Tuning a minibinder against a thioredoxin family protein

The target is a thioredoxin family protein from Thermodesulfobacteriota.

Target sequence: MDAATSRTIRIGNMNIGLIGLDIAINTAVAQQLTEAEAMDFLYREVKKRNYIPAAMEEQYKIALFKEYARHLRGENSGINGLVIRIFGPGCVSCNGLQKLVIEVLAKMDIAADIEQIHDPDEIGRAGILQTPALMINNELKSCGLLPTRAEIEQWIRELRD

Starting binder: SEEEEEEEEERERELREFLEHLRDAYREAREEVREDPELRKSNREPYYLSAFIGDDVLVFWLYVRDGEVVLEGDEENVREVESQ

Folding the sequences together gives this model.
């Protein structure tokens, strides 16, 4: 089980995938937060885009802090970093594209951080005229049309070469 | 082989636990919407839910549209979760 593909945390017997965790960890490090501050910050940031049942708040906080601590000790990978951004209003097509990217990364055993960008001003500043759009490491790969699995695999493979 | 049997048993336990987790999340969200008038009137952006089980990844989204909780993802698992 490769924990680095889309950043997972262990909750009971589950390997739960989270989006936005790498970005949150990097922000906490850059702000030099104390351990207590980082724990609360990570939970708040992750909860913005990931559903966390209220009953599991403490389990999630503990697991998130473990990942943060591993980062501080230099034990995790992934920040050298493949970043995949999906631009759009959060529609079915945007979620479908994100699912496809996650499936491709898992098959290729490649770590990446995946982010959806919904803010119209941010989309406009990126020069994106049609959504959903897929950007890999600041290079726009598609817009307006959903790429195939094979296209996504090839674009990611090109970065590895 | 014994290794294949153990791996499949582990995958089944992980899947069962995740589906229960998903069911709990769906139920919780529906209760939350029922008890909060502002949520019943809103279209809440999707929340992400996923689990890595063996070599597979299961991906779901949970959101509010027109006052109803929507669970989006693999149809078979969504139907099972919604039927409980």
């Amino acid at each position: 089980m490769d924990a680095a593909t889309s950043r997972t945390i262990r909750i009971g017997n589950m390997n739960i995938g989270l989006i936005g965790l790498d970005i949150a960890i990097n922000t906490a490090v850059a702000q030099q937060l104390t351990e207590a501050e980082a724990m609360d910050f990570l939970y708040r940031e992750v909860k913005k885009r990931n559903y966390i049942p209220a009953a599991m708040e403490e389990q999630y906080k503990i697991a998130l802090f473990k990942e943060y601590a591993r980062h501080l000790r230099g034990e995790n990978s992934g920040i050298n970093g493949l970043v995949i951004r999906i631009f759009g209003p959060g529609c079915v097509s945007c979620n479908g594209l994100q699912k496809l990217v996650i499936e491709v990364l898992a098959k290729m055993d490649i770590a990446a951080d995946i982010e959806q960008i919904h803010d119209p001003d941010e989309i406009g500043r990126a020069g994106i005229l049609q959504t959903p759009a897929l950007m890999i490491n600041n290079e726009l790969k598609s817009c307006g049309l959903l790429p195939t699995r094979a296209e996504i695999e090839q674009w990611i493979r090109e970065l590895r070469d | 082989s014994e290794e294949e049997e153990e791996e499949e048993e582990e995958r089944e336990r992980e899947l069962r636990e995740f589906l229960e987790h998903l069911r709990d999340a769906y139920r919780e969200a529906r209760e939350e919407v029922r008890e909060d008038p502002e949520l019943r009137k809103s279209n809440r952006e999707p929340y992400y839910l996923s689990a890595f089980i063996g070599d597979d990844v299961l991906v779901f989204w949970l959101y509010v549209r027109d006052g109803e909780v929507v669970l989006e993802g693999d149809e078979e698992n969504v139907r099972e979760v919604e039927s409980q």

The site takes in the target's strand around Asn15 to Gly17 and the stretch from Lys47 to Tyr60. The 84-residue minibinder meets it mainly with its first helix and first strand. All structures and effects on binding here are computed, not measured. Each variant is built on, and compared with, the best design so far, and every change is in the binder.

Problem: True or false: isoleucine in place of Glu28, with tyrosine in place of Glu45, strengthens predicted binding.

Solution: False; it gets much weaker. Glu28, on the first helix, hydrogen-bonds to the target's Tyr51 and Ala54 backbone, which isoleucine's side chain cannot do. The loop residue at 45 loses its salt bridge to target Arg49, and the binder shifts position. Either loss could be responsible.

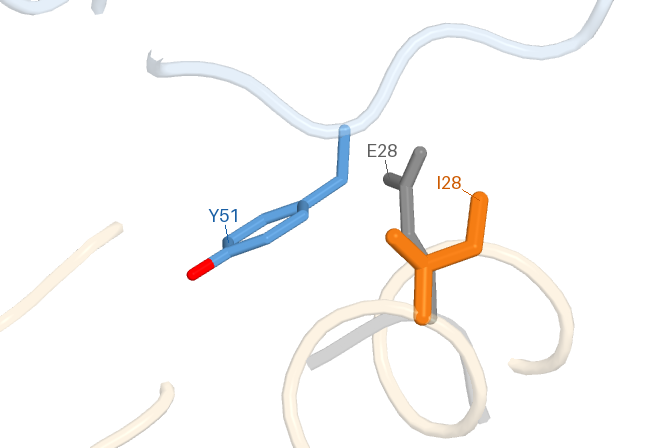
Isoleucine in place of Glu28 near target Tyr51, with the old side chain gray, the new one orange and the target blue. Throughout, dashed lines are the polar contacts of just the one model drawn; the text goes by what most predictions agree on, which may be fewer bonds.

Problem: Do lysine in place of Tyr47 and glutamine in place of Arg65 make a better or worse binder?

Solution: A better one, by prediction, and both changes are kept. On the first strand, lysine retains tyrosine's contacts with target Arg49, Asn50 and Tyr51, and hydrogen-bonds to the backbone of the target's own Lys47. That bond may help, though position 65, which has no lasting hold on the target, could contribute indirectly.

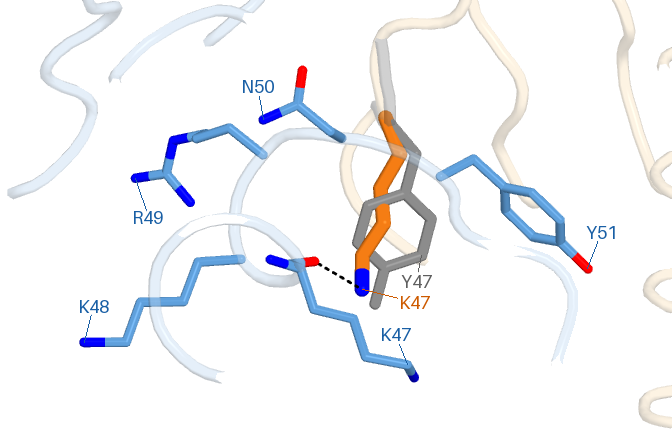
Lysine in place of Tyr47, beside target Lys47 through Tyr51.

Problem: Is binding preserved with serine in place of Glu17 and lysine in place of Glu28?

Solution: Yes, predicted binding is essentially preserved, but the variant is not kept. Serine, on the first helix, still hydrogen-bonds to target Asn13 and touches Met14. Lys28 gives up the glutamate's contacts, a loss that is either tolerable here or offset by the serine.

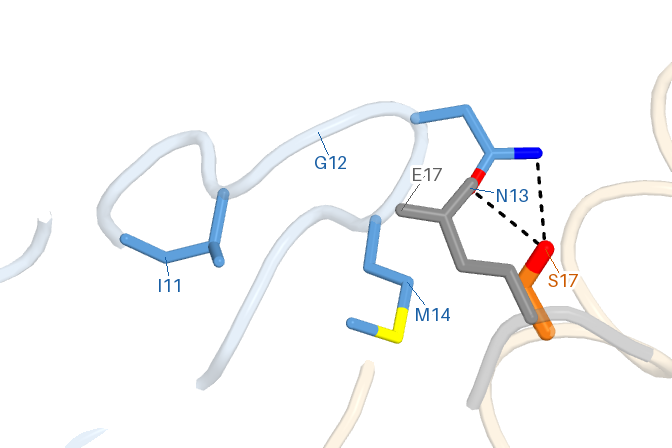
Serine in place of Glu17, near target Asn13 and Met14.

Problem: True or false: glutamine in place of Glu10, with leucine in place of Glu72, strengthens predicted binding.

Solution: False; it is essentially unchanged. Position 10 on the first helix and position 72 on the third strand only graze the target before and after, which probably explains the indifference.

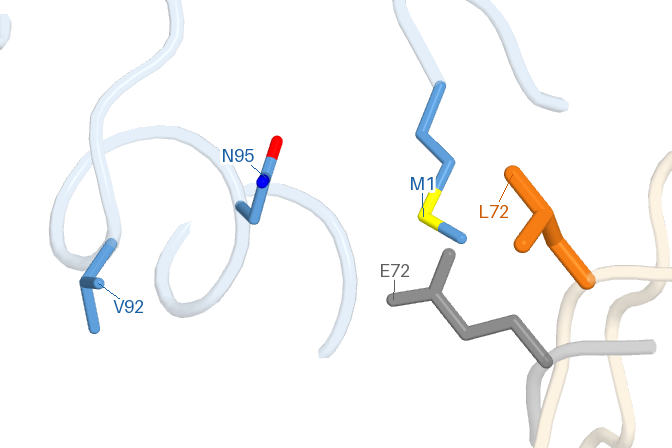
Leucine in place of Glu72, with target Met1, Val92 and Asn95.

Problem: Do tyrosine in place of Lys47 and glutamine in place of Tyr48 make a better or worse binder?

Solution: Neither; predicted binding stays comparable. Tyr47 regains its original contacts. Gln48 touches much less of the target than the aromatic ring does, but keeps the backbone hydrogen bonds to target Arg49 and Tyr51. Those bonds may matter more than the side chain.

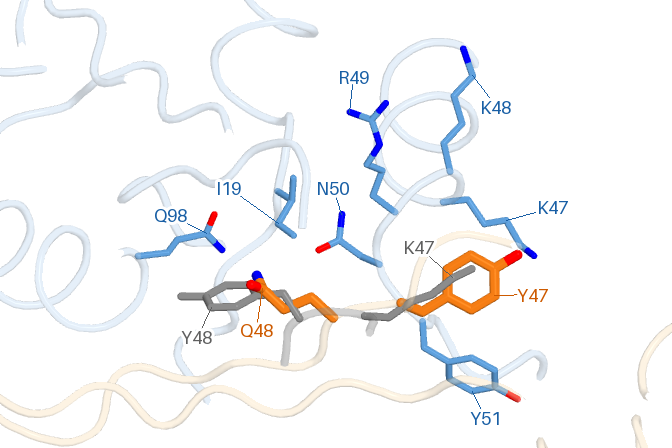
Tyrosine in place of Lys47 and glutamine in place of Tyr48, with target Ile19 and Lys47 through Tyr51.

Problem: Is binding preserved with aspartate in place of Glu28 and histidine in place of Leu49?

Solution: No, predicted binding falls sharply. Aspartate keeps the charge but seems too short to hydrogen-bond to target Tyr51 and Ala54. On the first strand, histidine trades leucine's nonpolar contact with Tyr51 for a bond to its backbone. Both changes disturb the same patch, so neither can be blamed alone.

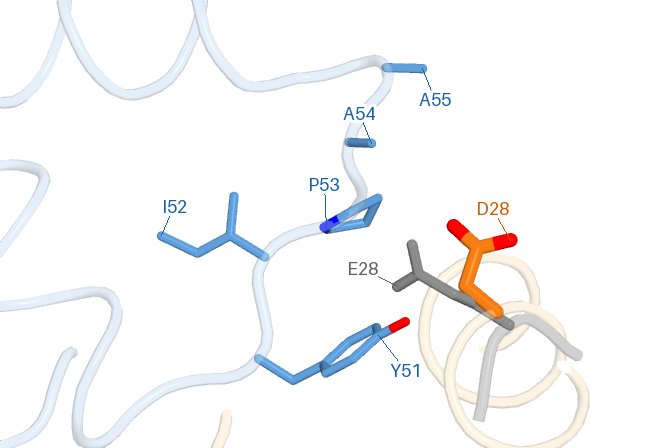
Aspartate in place of Glu28, near target Tyr51, Pro53 and Ala54.

Problem: True or false: serine in place of Glu17, with leucine in place of Asn43, strengthens predicted binding.

Solution: True, and both changes carry forward. Ser17 again holds target Asn13 and Met14. On the second helix, leucine reaches target Tyr51, which asparagine does not, and the binder's Ala29 settles against it too. More nonpolar cover for that ring plausibly helps, even as Glu45's salt bridge disappears, though serine may share the credit.

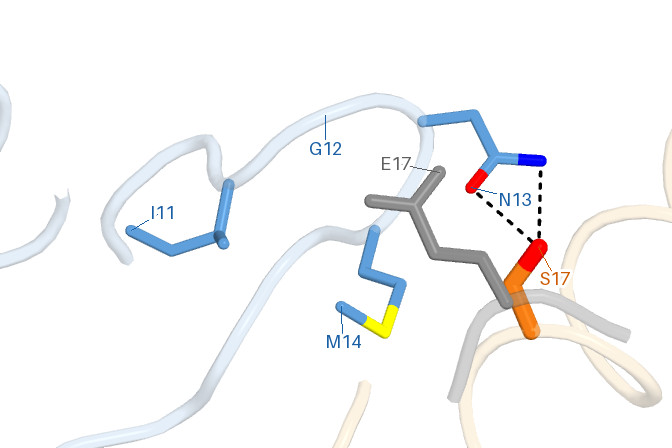
Serine in place of Glu17, with target Ile11 through Met14.

Problem: Do lysine in place of Arg13 and alanine in place of Glu14 make a better or worse binder?

Solution: Neither; the prediction stays comparable. Old and new residues alike only brush the target around Asn13, so this edge of the first helix appears to contribute little.

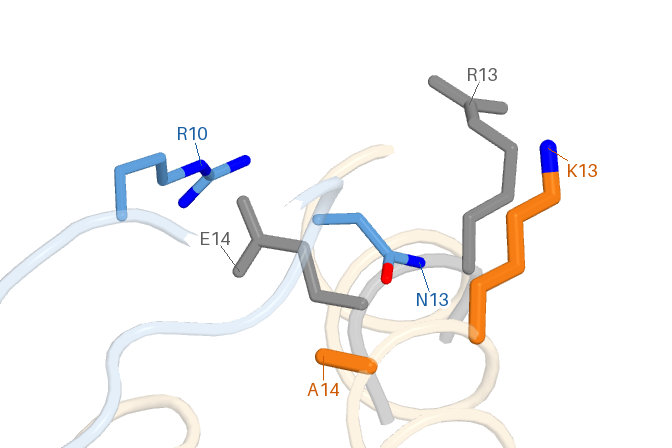
Lysine in place of Arg13 and alanine in place of Glu14, near target Arg10 and Asn13.

Problem: Is binding preserved with methionine in place of Leu49 and glutamine in place of Ser50?

Solution: Preserved and improved, by prediction, and both changes are kept. Methionine, flexible and nonpolar, stays against target Tyr51. Gln50 keeps the backbone pairing with target Gly17 and replaces serine's side-chain bond there with close packing. The binder's Tyr48 sheds several contacts and gains a hydrogen bond to target Asp2. A snugger strand is one possible explanation.

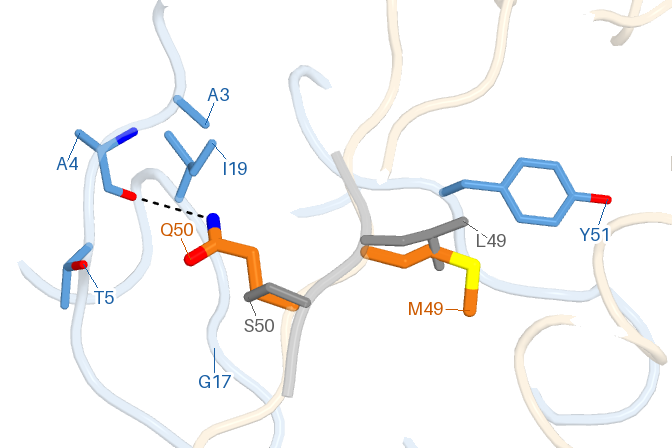
Methionine in place of Leu49 and glutamine in place of Ser50, with target Gly17, Ile19 and Tyr51.

Problem: True or false: tyrosine in place of Lys47, with proline in place of Asp56, strengthens predicted binding.

Solution: False; it gets much weaker, and no reliable bound arrangement emerges. Tyrosine is accommodated at 47 in earlier designs, so suspicion falls on proline. Asp56 has no stable target contact, but it lies in the second strand, where proline could disrupt the binder's own sheet.

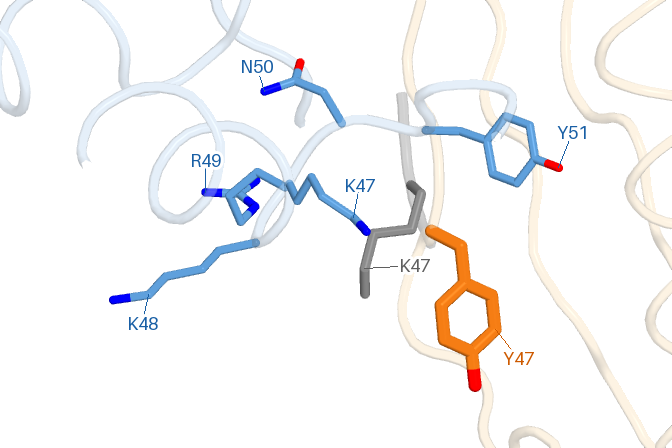
Tyrosine in place of Lys47, laid onto the earlier design's pose beside target Lys47 through Tyr51.

Problem: Do methionine in place of Tyr48 and phenylalanine in place of Trp61 make a better or worse binder?

Solution: Neither; predicted binding stays comparable. Met48 loses the bond to target Asp2 but keeps the backbone pairing and reaches target Gln98 and Ile102. On the second strand, Phe61 meets target Asn95, whereas tryptophan has by now lost its hold. Gains and losses seem to cancel.

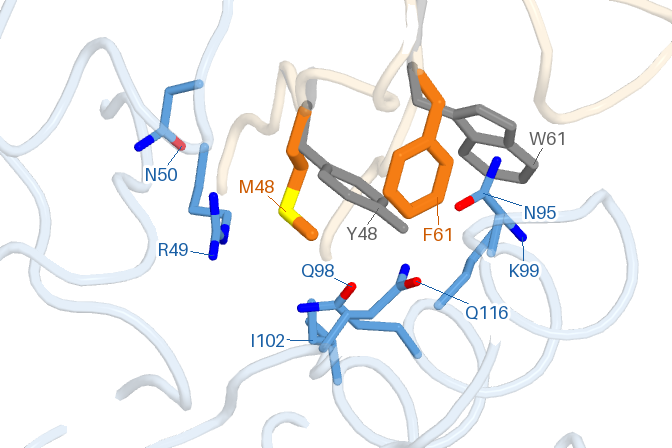
Methionine in place of Tyr48 and phenylalanine in place of Trp61, with target Asn95, Gln98 and Ile102.

Problem: Is binding preserved with tyrosine in place of His21 and glutamine in place of Ala51?

Solution: No, predicted binding is reduced. On the first helix, tyrosine matches histidine's contacts with target Met14, Pro53, Met56 and Tyr60, while Gln51 on the first strand adds a bond to the target's Asn15 backbone. However, the binder's Ser17, Glu28 and Tyr48 lose contacts, and its Asp56 approaches the like-charged target Glu103. The bulkier pair may nudge the binder out of place.

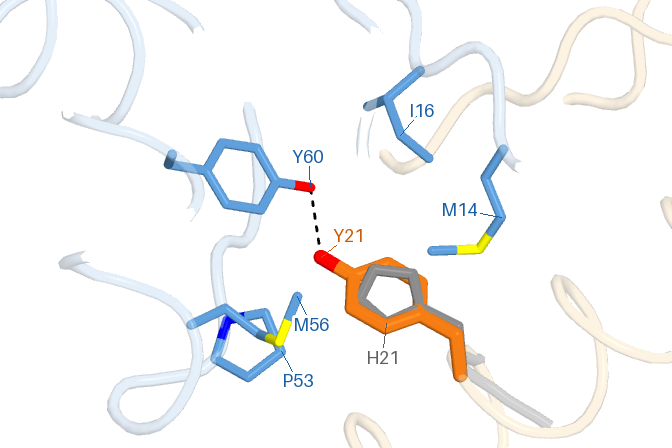
Tyrosine in place of His21, among target Met14, Pro53, Met56 and Tyr60.

Problem: True or false: tryptophan in place of Glu14, with leucine in place of Lys47, strengthens predicted binding.

Solution: False; it gets weaker. Tryptophan only skims target Arg10 and Asn13, and the nearby binder residue Ser17 loses its grip on Asn13 and Met14. Leu47 drops the contact with target Lys48. A large ring with nowhere to nestle could be the trouble, as could the shorter leucine.

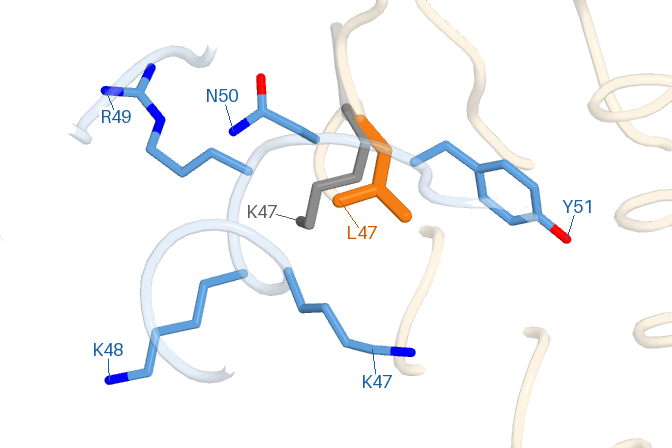
Leucine in place of Lys47, beside target Lys47 through Tyr51.

Problem: Do leucine in place of Lys47 and glutamate in place of Met49 make a better or worse binder?

Solution: A much worse one, by prediction, with no dependable docking position. Both original residues lie against target Tyr51. Glutamate would put a charge where leucine and methionine supply nonpolar contact, a likely cost, though Leu47 may add to it.

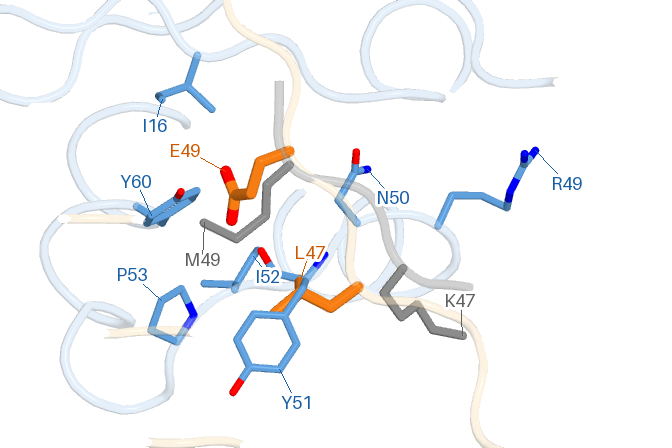
Leucine in place of Lys47 and glutamate in place of Met49, laid onto the earlier design's pose around target Tyr51.

Problem: Is binding preserved with lysine in place of Glu28 and glutamine in place of Tyr48?

Solution: No, predicted binding is reduced. Lys28 loses the hydrogen bonds to target Tyr51 and the Ala54 and Ala55 backbone. Gln48 keeps the backbone pairing but lets go of target Asp2 and Ala3. Each change appears earlier in a neutral variant, so the losses may add up, or matter more in this later design.

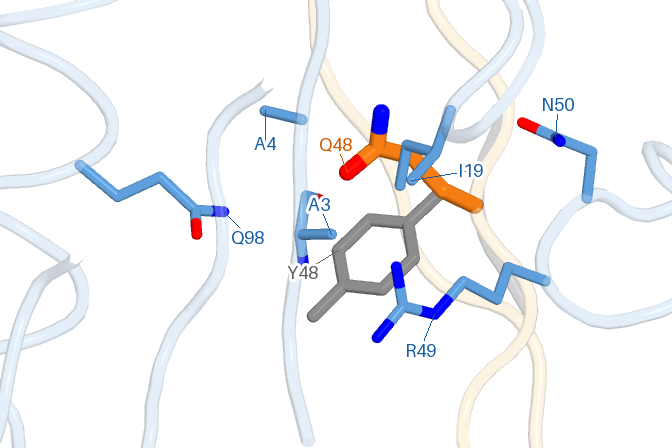
Glutamine in place of Tyr48, with target Ala3, Ile19, Arg49 and Asn50.

The best design overall carries Ser17, Leu43, Lys47, Met49, Gln50 and Gln65. Its predicted binding is far better than the starting binder's, and its interface is modelled with confidence.

Final binder: SEEEEEEEEERERELRSFLEHLRDAYREAREEVREDPELRKSLREPKYMQAFIGDDVLVFWLYVQDGEVVLEGDEENVREVESQ

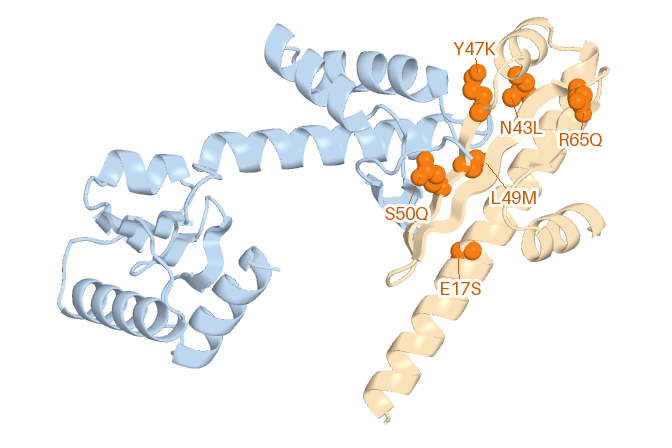
The final complex, with the target pale blue, the binder pale orange and side chains that differ from the start as orange spheres.

The predictions favor a binder that surrounds the target's Tyr51. The binder's Ala25, Ala29, Met49 and Leu62 give it nonpolar company, and Lys47 lies alongside. Glutamate suits binder position 28, where it is long enough to hydrogen-bond to Tyr51 and the backbone just beyond; no variant that replaces it comes out ahead.

They also favor an intact first strand, with binder positions 48, 50 and 52 pairing through the backbone with target Arg49, Tyr51, Gly17 and Asn15. Position 48 accepts methionine as well as tyrosine, and glutamine fits at 50. On the binder's first helix, a small polar Ser17 suffices for target Asn13, while Phe18 and His21 cover target Met14.

Since all changes come in pairs, the cautions are inferences: avoid polar or charged residues at binder position 49, shorter side chains at 28, leucine at 47, proline in the second strand, and extra bulk at 14 or at 21 and 51 together.